The target is a response regulatory domain-containing protein from an unclassified Bacteriovorax.

Target sequence: MTGKYKFLLVDDEPDIREIYEIFLSNILGKDFKFHFFLNGEECMKFMQNNCTPEDKVFVITDINMPVMDGFTLLKNLKESFQKVEVALCSAYDTNDYKCKGRDLGAIEFLPKPVDFERVASMIEERISS

Starting binder sequence: QRERKRKSIKRMYLRGLNEMYQRFWRRREKRKEESDDDDSELNAEDLKELKEKMKDILDEFDEIYENKKDEKKKEKKEEAKQ

Folding the sequences together gives this model.
Amino acid sequence: MTGKYKFLLVDDEPDIREIYEIFLSNILGKDFKFHFFLNGEECMKFMQNNCTPEDKVFVITDINMPVMDGFTLLKNLKESFQKVEVALCSAYDTNDYKCKGRDLGAIEFLPKPVDFERVASMIEERISS
Amino acid sequence: QRERKRKSIKRMYLRGLNEMYQRFWRRREKRKEESDDDDSELNAEDLKELKEKMKDILDEFDEIYENKKDEKKKEKKEEAKQ
Repeated sequence: MTGKYKFLLVDDEPDIREIYEIFLSNILGKDFKFHFFLNGEECMKFMQNNCTPEDKVFVITDINMPVMDGFTLLKNLKESFQKVEVALCSAYDTNDYKCKGRDLGAIEFLPKPVDFERVASMIEERISS
Repeated sequence: QRERKRKSIKRMYLRGLNEMYQRFWRRREKRKEESDDDDSELNAEDLKELKEKMKDILDEFDEIYENKKDEKKKEKKEEAKQ
């Protein structure tokens, strides 16, 4: 029942996965699960193989990534999975990025370095809804 | 109960770890700006050290607050004597 939401994290730095695991498991509980991808293409493949447009999915993605960047991922996700919620992570001082992301349908912008308390709060809101 | 206090204290530890990660990230970004070389292997070793330090801090929390079962037994015995 509480597993209705899927939580997807996309970042081209592989070691960030373990940092997320440390914070999220300790804030949200040891049974909390998320899916991690090194680029947008692998995230899209997961969505296409494992999800339908009716599924509740929250994606947090870096913008600057090789293979498929966060804007392209956001665009592709919203075209095929219109209910998917996407938060973009970026280095600060990116007003043009904020506008572009909003126009493509991003629900939030998270500055780097990642604030793991903020990420956990966004996830908690979705688990409890 | 004591569970609410334990969770509040754990949240303080996690906030501190979050700030520690924030400082680590900013230091790493400054190092990149001062060098033309992207030291990916060195950055991976630095991140590994950060992760181990975070785990040590959380293990310390667990030892203090998860192992309070023995201290709670002692407190119950002392209260029962009264």

All structures and binding outcomes here are computational predictions, and none has been measured.

## Variant 1

What happens when the starting binder, the first parent, receives Arg11His and Trp25Leu?

Prediction: The variant underperforms badly in silico. In the parent's first helix, Arg11 grazes target Glu117, while Trp25 lies against target Lys112 and Pro113. The variant cannot be placed reliably, so its contacts are unknown. Leucine may be too small to replace the broad indole ring, although either edit could be responsible.

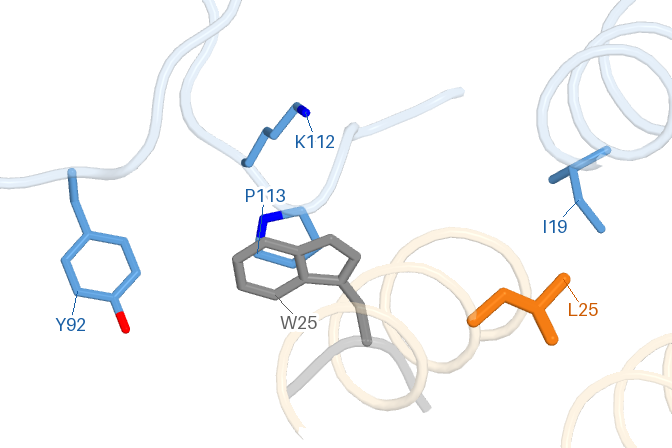
Trp25Leu is overlaid on the parent's pose, with the old side chain gray, the new one orange, and target Ile19, Tyr92, Lys112 and Pro113 blue. Dashes in these pictures mark polar contacts in a single prediction; only those that persist from model to model count as bonds in the text.

## Variant 2

How does the binder fare with Arg11Asp and Arg26Gly?

Prediction: The calculation strongly disfavors the pair. The parent's Arg26 rests on target Pro113, and no dependable arrangement emerges for the variant. Glycine removes that side chain and tends to loosen helices, while aspartate at binder position 11 would bring a negative charge near target Glu117. Both are plausible costs.

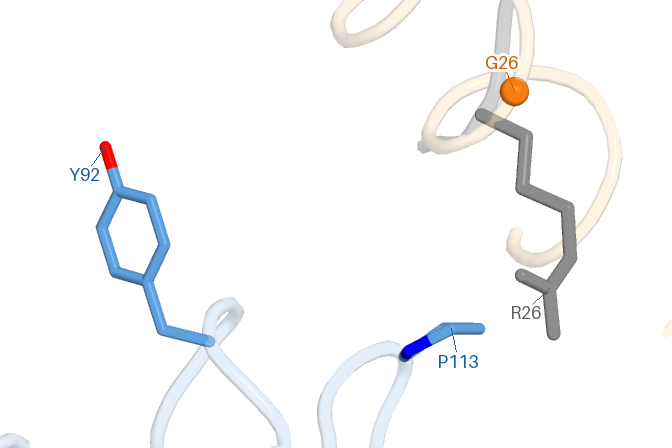
Arg26Gly is shown with target Tyr92 and Pro113.

## Variant 3

What do Lys51Arg and Leu58Glu, both in the binder's second helix, do?

Prediction: They are predicted to destabilize the complex greatly. The parent's Lys51 forms salt bridges with target Asp15 and Glu18 and lies along Ile19 and Ile22, while its Leu58 meets target Asn26. The variant's placement is uncertain. Arginine keeps the charge but may fit less well, and glutamate may be costly to shield from water.

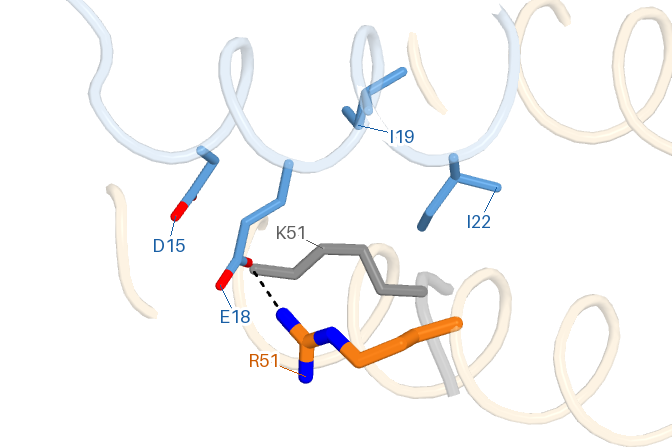
Lys51Arg appears beside target Asp15, Glu18, Ile19 and Ile22.

## Variant 4

How do Asn18Thr and Lys55Asp compare with the parent?

Prediction: This variant underperforms in silico. Binder Asn18, in the first helix, touches target Phe23 and hydrogen-bonds to target Asp115 and the Phe116 backbone. Threonine keeps only the Phe23 contact, probably because it lacks the amide's reach. In the second helix, Asp55 only brushes target Ile22, against which the longer lysine rests.

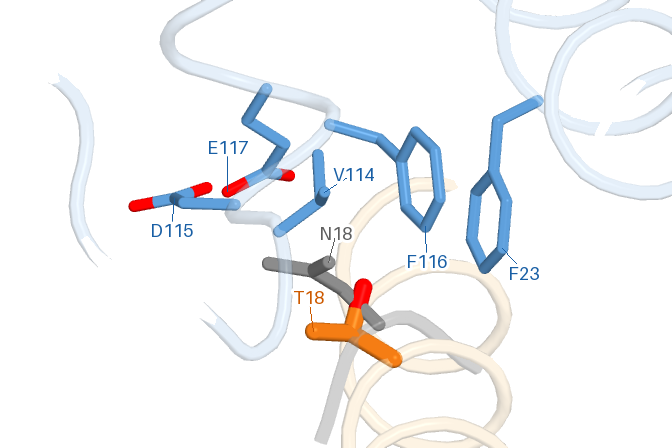
Asn18Thr is shown among target Phe23, Val114, Asp115, Phe116 and Glu117.

## Variant 5

What follows from Leu47Arg and Lys55Glu in the second helix?

Prediction: The variant is heavily disfavored by the calculation. In the parent, Leu47 contacts target Asp15 and Ile19, and Lys55 contacts target Ile22. The new contacts cannot be assigned with confidence. Arginine may crowd the leucine's site, and glutamate may be repelled by this acidic target helix.

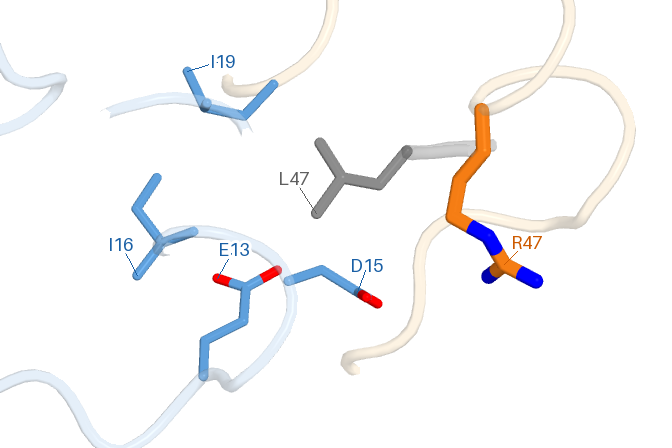
Leu47Arg is overlaid on the parent's pose near target Glu13, Asp15, Ile16 and Ile19.

## Variant 6

What is the effect of Leu17Val with Leu47Asn?

Prediction: A large destabilization of the complex is predicted. Binder Val17, in the first helix, still touches target Phe23. Binder Asn47 stays against target Asp15 and hydrogen-bonds to it and Glu13, but loses Ile19. The binder's Asn18 and Tyr21 even gain contacts, so the contacts alone do not explain the result. New hydrogen bonds may fail to repay the cost of stripping water from polar groups.

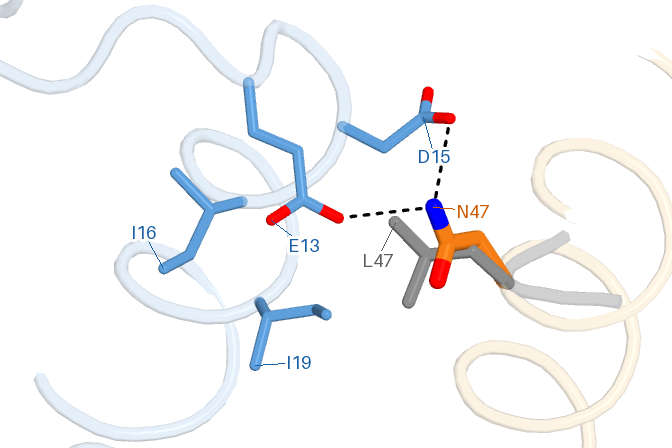
Leu47Asn is drawn with target Glu13, Asp15, Ile16 and Ile19.

## Variant 7

How does the complex respond to Arg15His and Leu17Tyr in the binder's first helix?

Prediction: The variant underperforms by a wide margin in silico. The parent's Arg15 pairs with target Glu117, and its Leu17 sits against target Phe23. With no trustworthy model of the variant complex, the reasons are inferred: histidine, shorter and mostly neutral, probably loses the salt bridge, and tyrosine may crowd the phenylalanine.

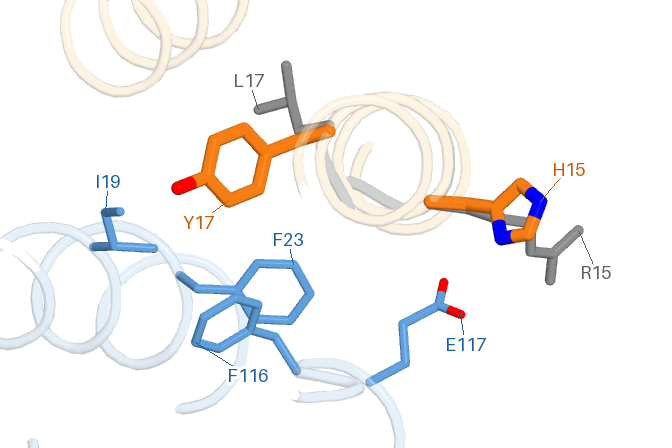
Leu17Tyr and Arg15His appear with target Ile19, Phe23, Phe116 and Glu117.

## Variant 8

What comes of Arg11Lys and Gln22Asn in the first helix?

Prediction: The variant outperforms the parent in silico. Binder Lys11 settles against target Glu117 and forms a salt bridge where arginine only grazes it. Binder Asn22 keeps the contact with target Pro113 but gives up glutamine's hydrogen bond to the Val114 backbone. Binder Asn18 now bonds to that backbone instead of target Asp115, and binder Met54 gains target Ile22. The salt bridge or the rearranged bonding could account for the gain. Both edits carry forward into the new parent.

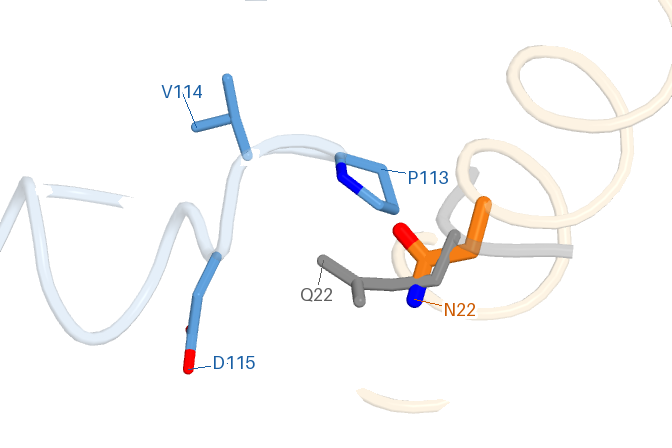
Gln22Asn is shown beside target Pro113, Val114 and Asp115.

## Variant 9

How does this parent respond to Lys11Ile and Leu14Gln?

Prediction: The calculation disfavors the edits sharply. The parent's Lys11 pairs with target Glu117, and its Leu14, a helical turn away, leans on target Asn26. The variant has no reliable placement. Isoleucine cannot form a salt bridge, and glutamine makes a nonpolar position polar, so either may contribute.

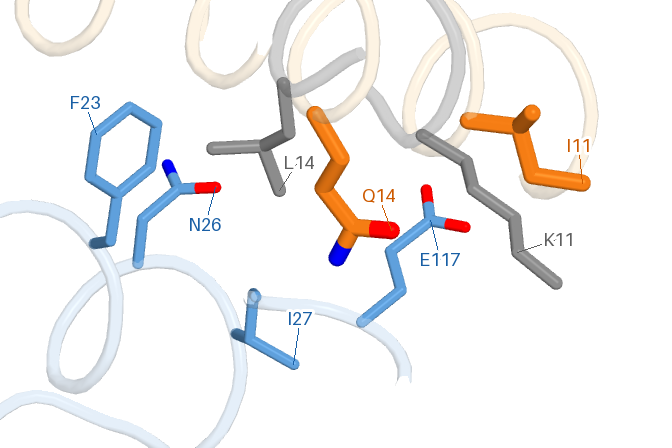
Leu14Gln and Lys11Ile are drawn with target Phe23, Asn26, Ile27 and Glu117.

## Variant 10

What happens with Arg28Lys and Lys55Arg?

Prediction: The variant is about level with the parent in silico and is not adopted. Binder Lys28, in the first helix, keeps the salt bridge to target Glu13, though with less packing. Binder Arg55 pairs with target Glu18, as Lys55 does in the current parent. Positive charge seems to matter more here than which side chain supplies it.

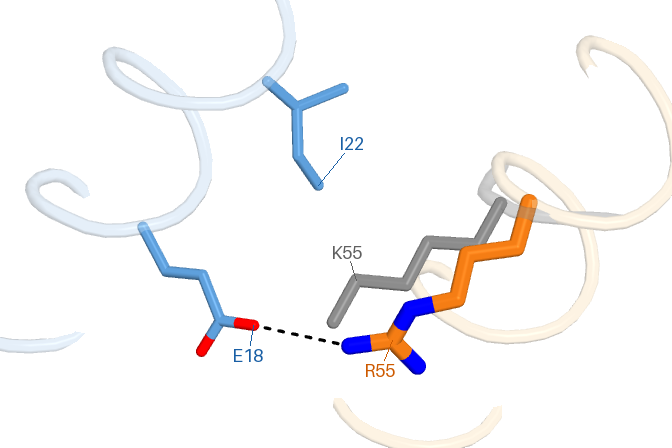
Lys55Arg appears next to target Glu18 and Ile22.

## Variant 11

What do Lys10Glu and Lys51Pro do to the complex?

Prediction: They are predicted to destabilize it severely. Binder Glu10, in the first helix, retains little of lysine's contact with target Asn26. Binder Pro51 still meets target Glu18 and Ile19 but loses the Glu18 salt bridge, and proline may also distort the second helix. Binder Leu47 loses target Asp15, and new contacts from binder Tyr21 to target Pro113 and Val114 apparently do not compensate.

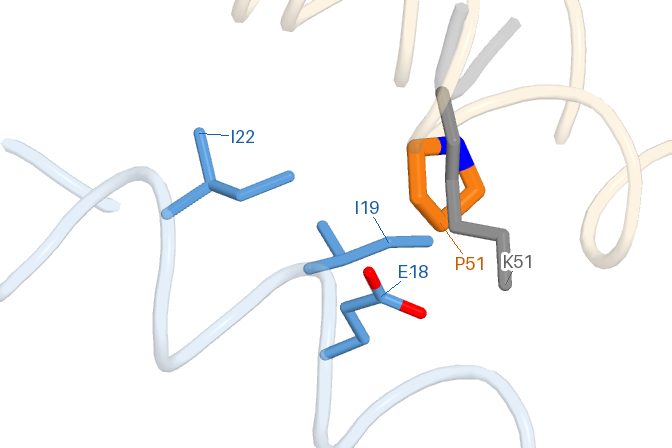
Lys51Pro is shown with target Glu18, Ile19 and Ile22.

## Variant 12

How do Glu29Gln and Asp39Leu, one in each helix, affect the binder?

Prediction: The calculation has no clear preference, and the parent stays. Neither original residue contacts the target consistently. Binder Gln29 just reaches target Ala91, Leu39 still has no steady partner, and binder Tyr21 gains target Pro113. The edited positions probably lie too far toward the margins to matter much.

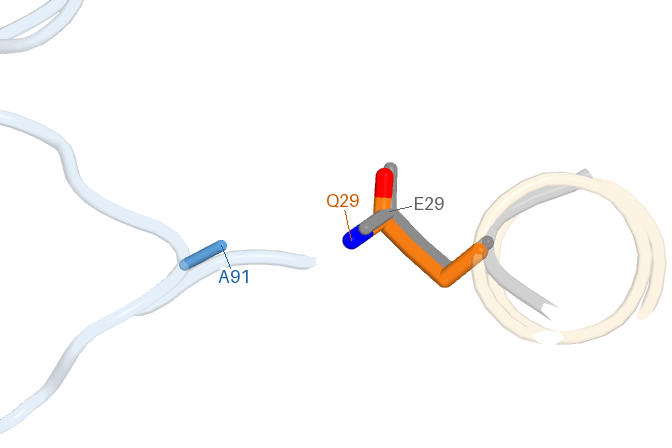
Glu29Gln is drawn near target Ala91.

## Variant 13

What results from combining Leu14Lys and Leu47Phe?

Prediction: In silico, the combination greatly underperforms. The parent's Leu14 contacts target Asn26, and its Leu47 contacts target Asp15 and Ile19. Where the variant sits is unresolved. Lysine may bring charge into a partly nonpolar site, and the rigid phenyl ring may need more room than binder position 47 offers.

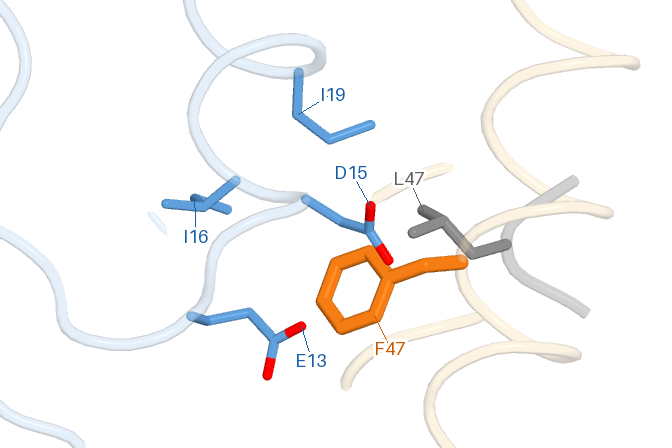
Leu47Phe appears among target Glu13, Asp15, Ile16 and Ile19.

## Variant 14

How does the binder fare with Asn18Gln and Asn22Asp?

Prediction: The predicted stability is essentially unchanged, and neither edit is kept. Binder Gln18 preserves the contact with target Phe23 and the hydrogen bonds to the Val114 and Phe116 backbone, while binder Asp22 still rests on target Pro113. Added contacts from binder Tyr21 and Lys51 bring no clear gain. Compared with threonine in variant 4, either amide seems able to reach the target backbone.

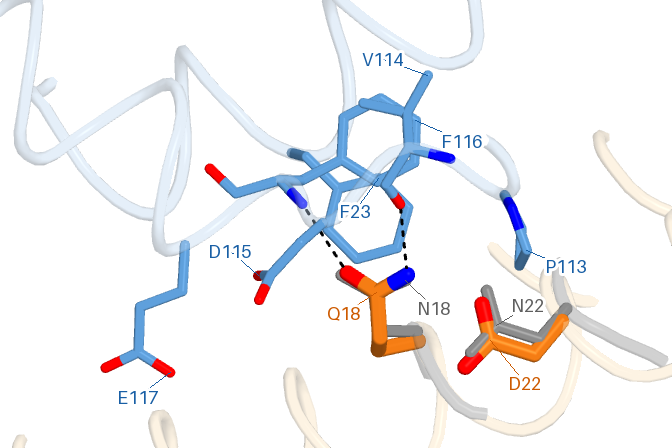
Asn18Gln and Asn22Asp are shown with target Phe23 and Pro113 through Glu117.

## Variant 15

What is the outcome of Leu14Phe with Leu47His?

Prediction: The pair is strongly disfavored by the calculation. Rings replace the binder leucines that meet target Asn26 at one site and Asp15 and Ile19 at the other, and the resulting complex is too uncertain to read. Poor steric fit is plausible, but as in variant 13, the two positions cannot be judged separately.

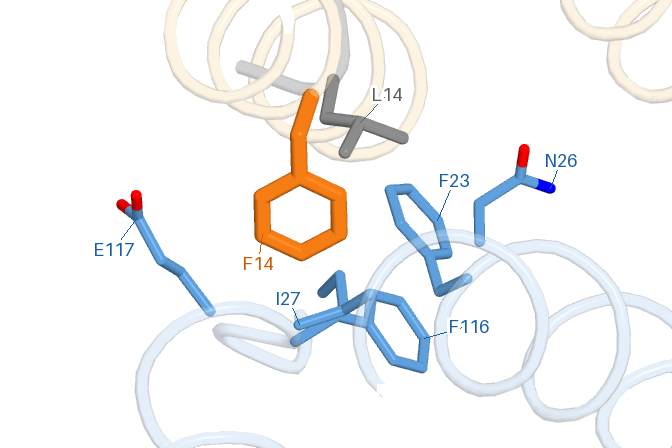
Leu14Phe is drawn with target Phe23, Asn26, Ile27, Phe116 and Glu117.

## Variant 16

What follows from Lys32Tyr and Leu50Met?

Prediction: These edits are predicted to destabilize the complex substantially. Binder Lys32, in the first helix, forms a salt bridge with target Glu13, whereas tyrosine finds no steady partner. In the second helix, Met50 only skims target Ile19, as leucine does. The lost charge pair is the likelier cause, though it is not isolated, and binder Tyr21 gaining target Pro113 and Val114 does not rescue the variant.

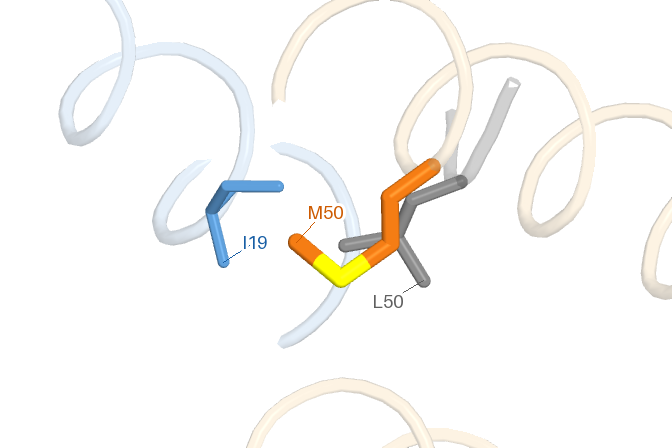
Leu50Met appears beside target Ile19.

## Variant 17

How do Arg28Lys and Leu47Ala compare with the parent?

Prediction: The calculation favors this variant, and both edits are kept. Binder Lys28 retains the salt bridge to target Glu13, while Ala47 keeps target Asp15 and lets go of Ile19. Elsewhere, binder Lys51 gains a salt bridge to target Asp15, binder Leu14 and Asn18 gain packing with target Phe23 and Phe116 respectively, and binder Tyr21 loses target Ile16. Small, helix-friendly alanine may let its neighbors settle better. Arg28Lys also occurs in the neutral variant 10, which points toward Leu47Ala without proving it responsible.

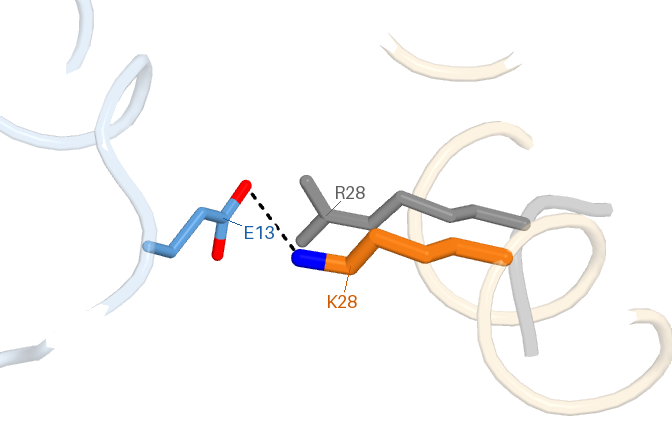
Arg28Lys is shown with target Glu13.

## The resulting design

Variant 17 is the best design overall. It carries Arg11Lys, Gln22Asn, Arg28Lys and Leu47Ala, outperforms the starting binder in silico, and has a confidently modelled interface.

Final binder sequence: QRERKRKSIKKMYLRGLNEMYNRFWRRKEKRKEESDDDDSELNAEDAKELKEKMKDILDEFDEIYENKKDEKKKEKKEEAKQ

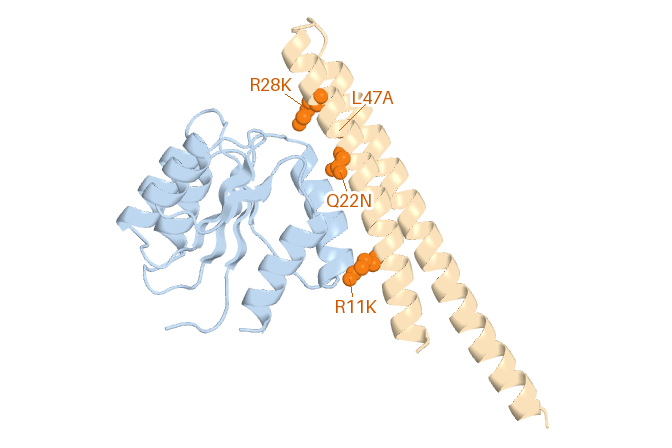
The whole final complex shows the target in pale blue and the binder in pale orange, with side chains that differ from the start as orange spheres.

## What this target wants

The predictions favor two helices with a nonpolar center. Binder Leu14, Leu17, Tyr21 and Met54 cover target Ile19, Ile22, Phe23, Ile27 and Phe116, while binder Trp25 spreads over target Ala91, Lys112 and Pro113. An amide at binder position 18 reaches the target backbone at Val114 and Phe116, and a short polar residue suffices at binder position 22.

Around this center, the calculation favors positive charge facing the target's acids: binder positions 11 and 15 near Glu117, 28 and 32 near Glu13, and 51 and 55 near Asp15 and Glu18. At binder position 47, the favored design has a small alanine.

The disfavored variants suggest avoiding bulky or polar replacements at binder positions 14 and 47, acids at 11 and 55, loss of the basic side chains, shrinking Trp25, and glycine or proline within the helices. Because every variant pairs two edits, these preferences for single positions remain inferences.